# Side-chain replacements in a minibinder against dihydroorotate dehydrogenase

The target is dihydroorotate dehydrogenase from Rhodobacterales, possibly a single domain of it.

Target sequence: MIIYKILRADEWAYLRDNGKSKGAPIDIEDGYIHFSTAETIVETANKYFKNEDDLMLLAFNDADFGKNLIYEKSRGNQLFPHLYEELNLDDALWIKPLPSKGNSHVFPKDLQ

Starting binder sequence: MSMEEKIRKIYKNPKRALKLIILYRLAKKVISPELMKRILEMLANPEFVTPKMILYKLLQEFPEKAEEIEKLKKKYEKEAKKAFQ

All structures and binding effects described here are inferred by computation, and none is an experimental observation.

## Binder loops near target L89 and N18

The first step makes the replacement T50Y in a binder loop, and the design ranks lower than the starting sequence. T50 rests against target L89, whereas with tyrosine in its place the binder cannot be positioned reliably on the target. A large aromatic ring may not fit where the small threonine sits, although there is no dependable structure to confirm a clash. The starting design remains the baseline, the sequence on which the next step is built.

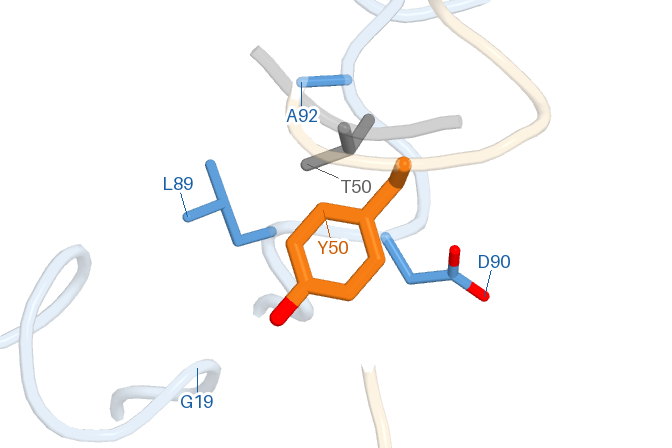
Binder replacement T50Y with target G19, L89, D90 and A92, showing the old side chain in gray, the new one in orange and the target residues in blue. Only one of the repeated predictions is pictured each time, with dashes for its possible hydrogen bonds; the description keeps to bonds found in a majority of the models.

N13T, in another binder loop, leaves the ranking about the same. N13 forms a hydrogen bond to the backbone of target N18, while the shorter threonine only grazes target D17. Elsewhere, binder F48 gains contact with target R16, L89 and I95, and binder T50 loses its contact with L89. Either the hydrogen bond contributes little or the new packing offsets its loss. The replacement is not kept.

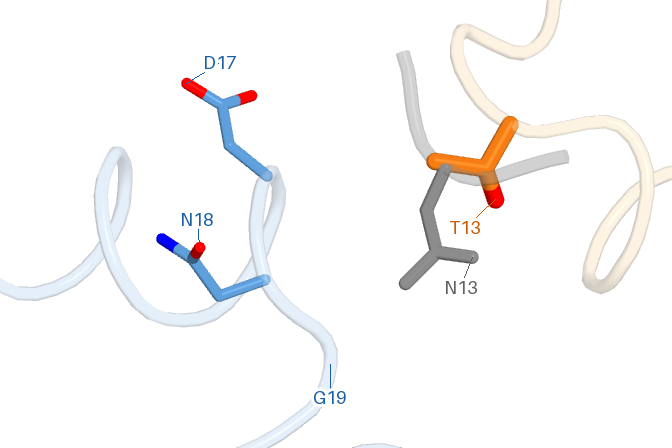
Binder replacement N13T beside target D17, N18 and G19.

## Helix 4 and the target surface around L93

In binder helix 4, M53L is predicted to be severely damaging. M53 lies across target A92 and the strand residues L93, W94 and I95, and the leucine variant has no well-defined placement. Both side chains are hydrophobic and similar in size, so the difference is probably one of shape: methionine is unbranched and can bend along a surface that the shorter, forked leucine may fail to follow. The baseline retains M53.

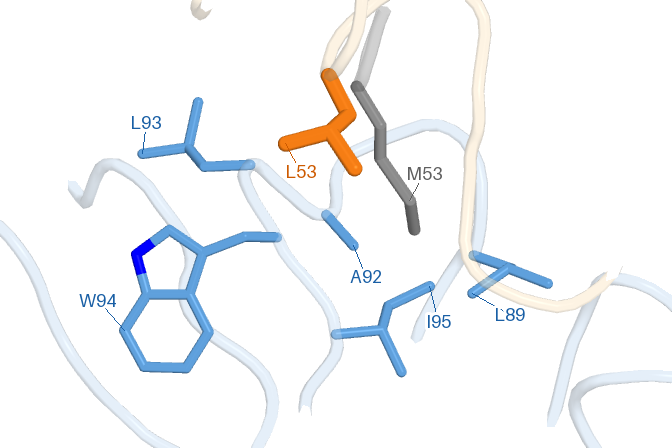
Binder replacement M53L with target L89, A92, L93, W94 and I95.

The next step combines L59N and E61Q, both in helix 4, and the modelled interface improves. One exchanges a hydrophobic side chain for a polar one and the other removes a negative charge, but neither position touches the target consistently, before or after. Binder F48 picks up contact with target R16, while binder T50 leaves target L89. These shifts do not clearly explain the gain, and neither replacement can be credited alone. Both enter the baseline.

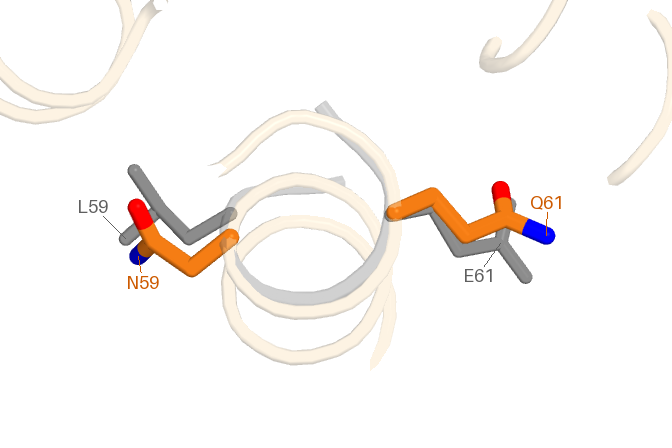
Binder replacements L59N and E61Q, with no target residue near enough to be drawn.

With M53F, the design ranks far lower than this new baseline. The methionine's packing against target A92 through I95 gives way to a complex whose arrangement is uncertain. Phenylalanine offers ample nonpolar surface, but as a broad, rigid ring. Together with the leucine result, this suggests that the patch favors a slender, flexible chain and that hydrophobicity alone is insufficient. The replacement is discarded.

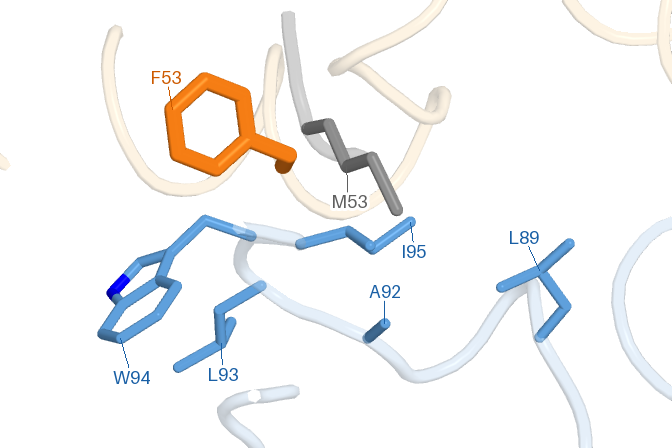
Binder replacement M53F alongside target L89 and A92 through I95.

Making F48Q in the binder loop together with K52W in helix 4 is expected to hurt greatly. In the baseline, F48 lies against target R16, and K52 forms a salt bridge with target D64 while touching target D91 and L93. The double variant yields no trustworthy binding geometry. It gives up both an aromatic contact and a charge pair, and it adds a bulky indole near acidic target residues. Any of these could matter, and the step cannot separate them. Neither replacement is kept.

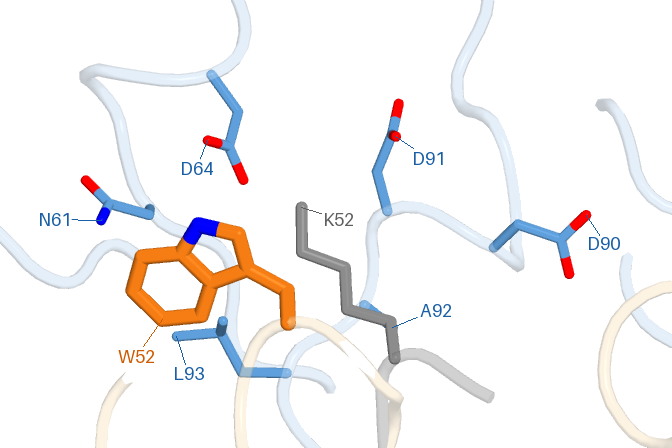
Binder replacement K52W with target N61, D64 and D90 through L93.

K57D, a charge reversal in helix 4, is predicted to be advantageous. Neither the lysine nor the aspartate makes a lasting contact with the target, but other contacts change. Binder R16 and T50 now meet target L89, and binder F48 trades target R16 for target M56. The replacement may act indirectly, settling the binder against these hydrophobic residues, although the contacts do not show how. D57 joins N59 and Q61 in the baseline.

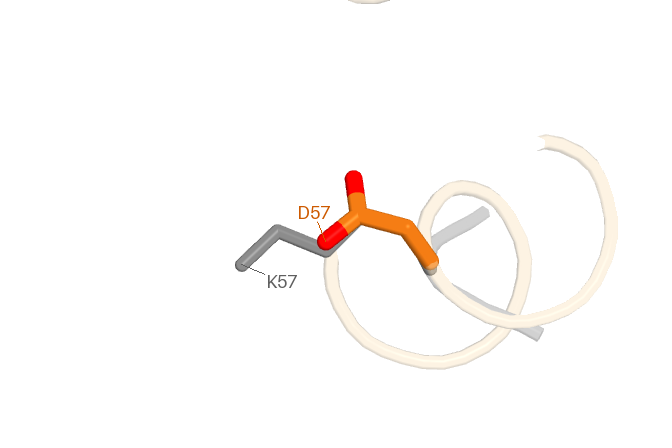
Binder replacement K57D, with no target residue within drawing range.

The modelled interface deteriorates sharply with K52Y. The lysine's salt bridge to target D64 and its contact with target D91 disappear, and the tyrosine leans on target D90 instead. A new hydrogen bond from binder N13 to the backbone of target D17 does not make up the difference. Because position 52 changes alone here, the result supports the inference that this acidic part of the target favors a positive side chain. K52 stays.

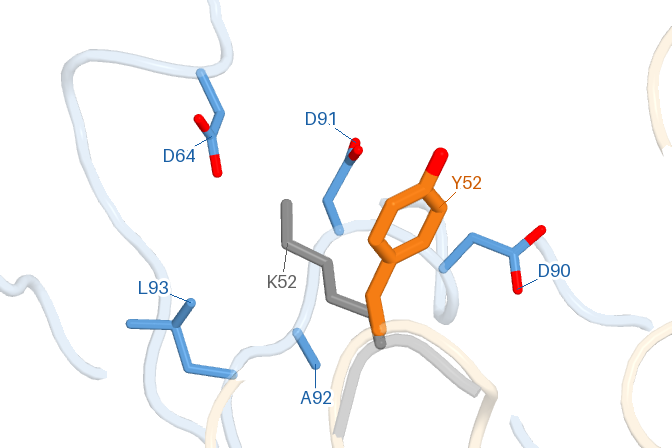
Binder replacement K52Y among target D64, D90, D91, A92 and L93.

The design with L55F, also in helix 4, ranks higher. Neither leucine nor phenylalanine engages the target steadily, and no contact changes are evident elsewhere, so the interface does not explain the gain. Better packing within the binder is one possibility. F55 is carried forward.

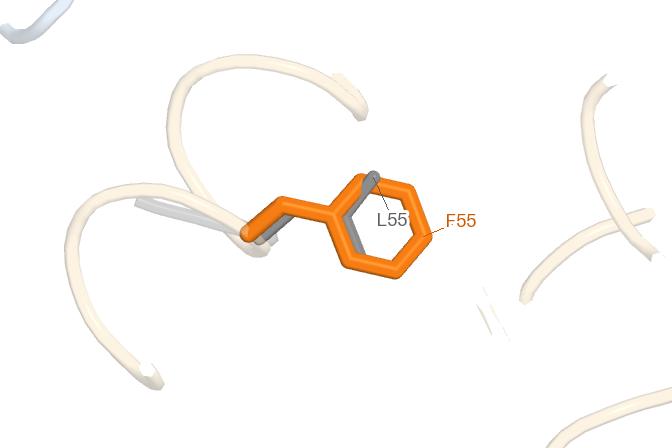
Binder replacement L55F, with no target residue close enough to appear.

M53L is then repeated on the updated baseline, and it again ranks far lower. Methionine still spans target A92, L93, W94 and I95, and leucine again leaves the binder without a reliable position. The replacements accumulated in helix 4 therefore do not appear to relax the requirement at this site, and M53 is retained.

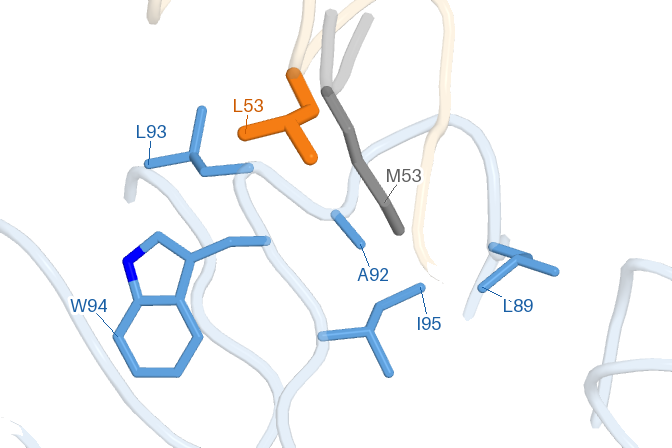
Binder replacement M53L shown against target L89 and A92 through I95.

## Helix 1 and the target helix around R16

Y11A, in binder helix 1, is expected to help substantially. The tyrosine has no persistent target contact, and the alanine only brushes target R16. The clearer changes involve the adjoining binder loop, where K12 now lies against target R16 and N13 gains a hydrogen bond to the backbone of target D17. Removing the large ring plausibly lets this loop settle against the target helix, so the benefit may come mainly through the neighbors. A11 becomes part of the baseline.

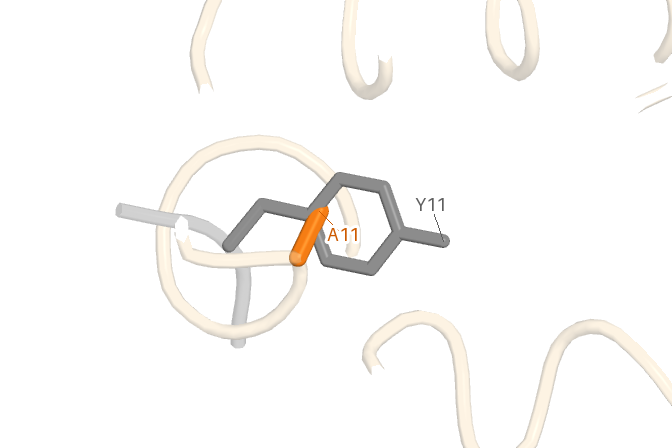
Binder replacement Y11A, with no target residue near enough to be included.

## Helix 4 facing target D64 and W94

K52G is predicted to be highly damaging. Glycine removes the side chain that pairs with target D64 and touches target D91, and no dependable complex emerges. It may also weaken helix 4 by making the backbone more flexible. However, the tryptophan, tyrosine and glycine variants all lack the positive charge, so loss of the salt bridge is the simplest shared explanation. The baseline keeps its lysine.

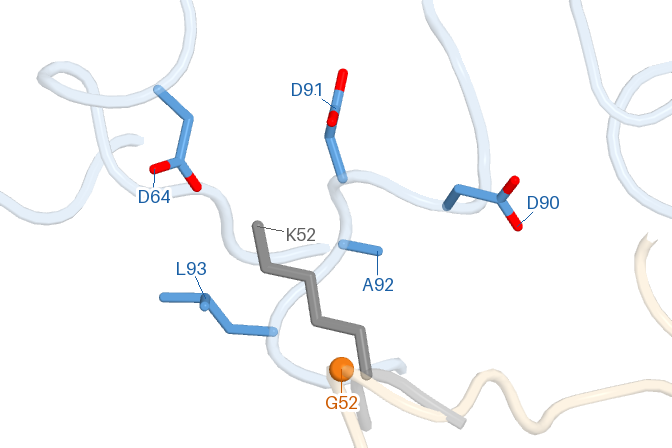
Binder replacement K52G near target D64 and D90 through L93.

One helical turn further along, Y56W is predicted to be tolerated, with essentially no change in rank. Y56 contacts target L93 and W94, whereas the tryptophan keeps only L93. The site seems to have room for a larger ring without gaining anything from it, and the contact with W94 appears dispensable at this position. Y56 remains in the baseline.

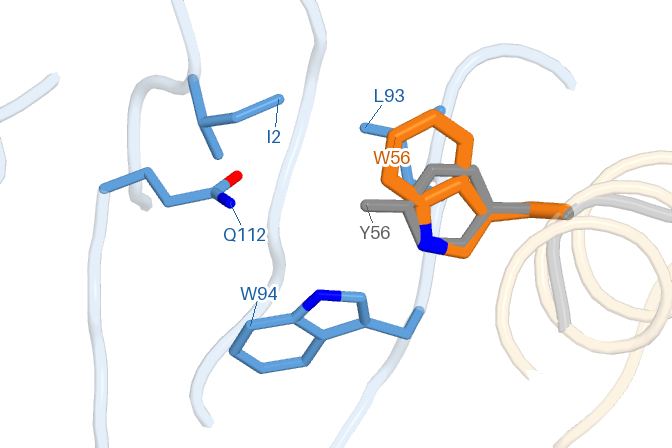
Binder replacement Y56W with target I2, L93, W94 and Q112.

## The loop before helix 4 and neighboring contacts

When E47Y in the binder loop is paired with M53I, the modelled interface deteriorates greatly. E47 lies against target R16 and forms a salt bridge with it, while the tyrosine makes only glancing contact with target W12 and R16. Isoleucine at position 53 keeps target A92, L93 and I95 but loses W94.

The disturbance extends to other binder residues. K12 no longer packs against target R16, yet their positive charges sit close together. N13 loses its hydrogen bond to target D17, and T50 loses target L89. Both the missing salt bridge and the branched side chain at position 53 are plausible causes, and their shares cannot be resolved. Both replacements are dropped.

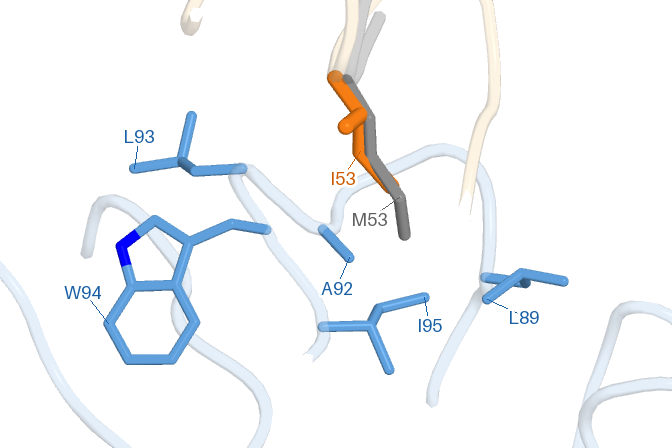
Binder replacement M53I beside target L89, A92, L93, W94 and I95.

F48I, in the same loop, ranks far lower than the baseline. Phenylalanine reaches both target W12 and target M56, whereas isoleucine touches W12 alone. The side chain is still hydrophobic, so the result points to the reach and flat face of the ring, a shape that generally packs well with tryptophan and methionine. F48 is retained.

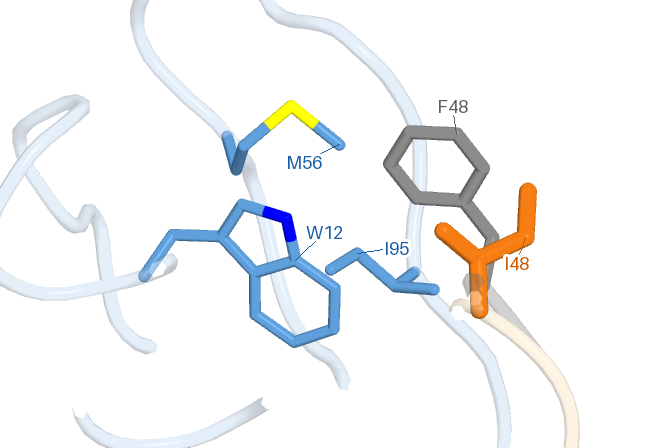
Binder replacement F48I with target W12, M56 and I95.

In helix 4, Y56F makes no appreciable difference to the ranking. Phenylalanine preserves the tyrosine's contacts with target L93 and W94, which suggests that the hydroxyl group adds little. All the aromatic residues tried here fare similarly, and the baseline keeps Y56.

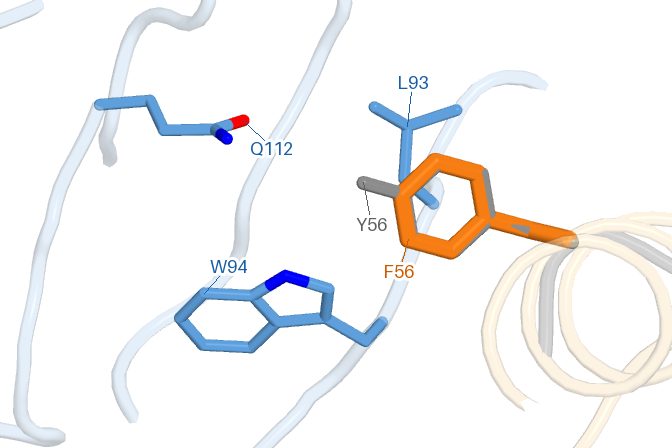
Binder replacement Y56F next to target L93, W94 and Q112.

Reversing a loop charge with E47K is expected to hurt severely. The glutamate's salt bridge and packing with target R16 are lost, and the lysine only skims target P97 in an altered arrangement. Binder K12, N13 and R16 lose their contacts with target R16, D17 and L89, respectively, while binder F48 gains contact with L89. Repulsion between the lysine and the target arginine may contribute. The earlier tyrosine variant also lacks the salt bridge, which fits the inference that an acidic residue here helps orient the binder. E47 stays.

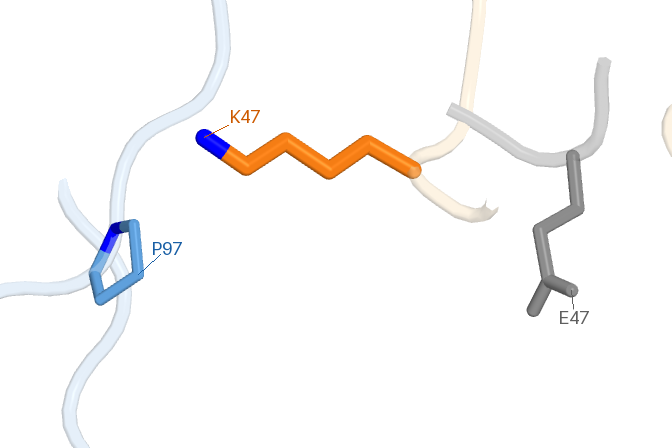
Binder replacement E47K with target P97, the old binder being laid onto the new pose.

## The whole interface

The best design carries Y11A, L55F, K57D, L59N and E61Q. It ranks far higher than the starting design, and its interface is predicted with confidence.

Final binder sequence: MSMEEKIRKIAKNPKRALKLIILYRLAKKVISPELMKRILEMLANPEFVTPKMIFYDLNQQFPEKAEEIEKLKKKYEKEAKKAFQ

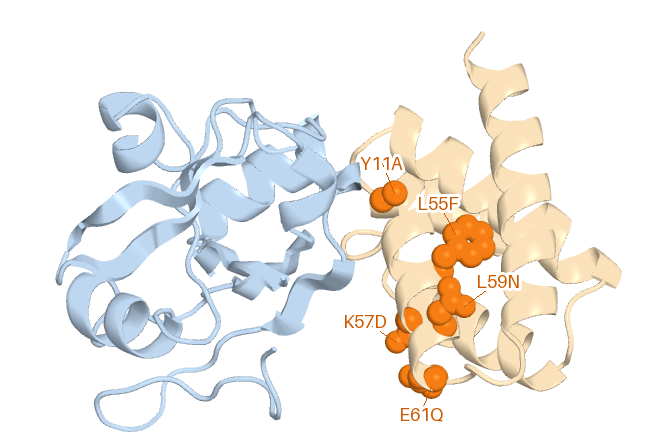
The whole final complex, with the target in pale blue, the binder in pale orange and the side chains that differ from the start as orange spheres.

The predictions favor a binder that combines closely fitted hydrophobic contacts with complementary charges. Binder position 53 favors a flexible, unbranched methionine across target A92 through I95, and position 48 favors a phenylalanine that reaches both target W12 and M56. Position 47 calls for a negative side chain opposite target R16, and position 52 for a positive one opposite target D64. The modelled complex also includes a salt bridge from binder K19 to target D90 and a hydrogen bond from binder R16 to the backbone of target R16, although no step tests either position.

Other binder sites are more permissive. Position 56 accepts tyrosine, phenylalanine or tryptophan against target L93, and position 13 accepts threonine as well as asparagine. The predicted gains come from positions with little or no direct target contact: a small alanine at 11 above all, along with phenylalanine at 55, aspartate at 57, and asparagine at 59 paired with glutamine at 61.

The predictions disfavor branched or aromatic substitutes for binder M53, a smaller nonaromatic residue in place of F48, a bulky tyrosine at position 50, and removal or reversal of the charges at positions 47 and 52. They favor preserving these direct contacts while adjusting the binder residues around them.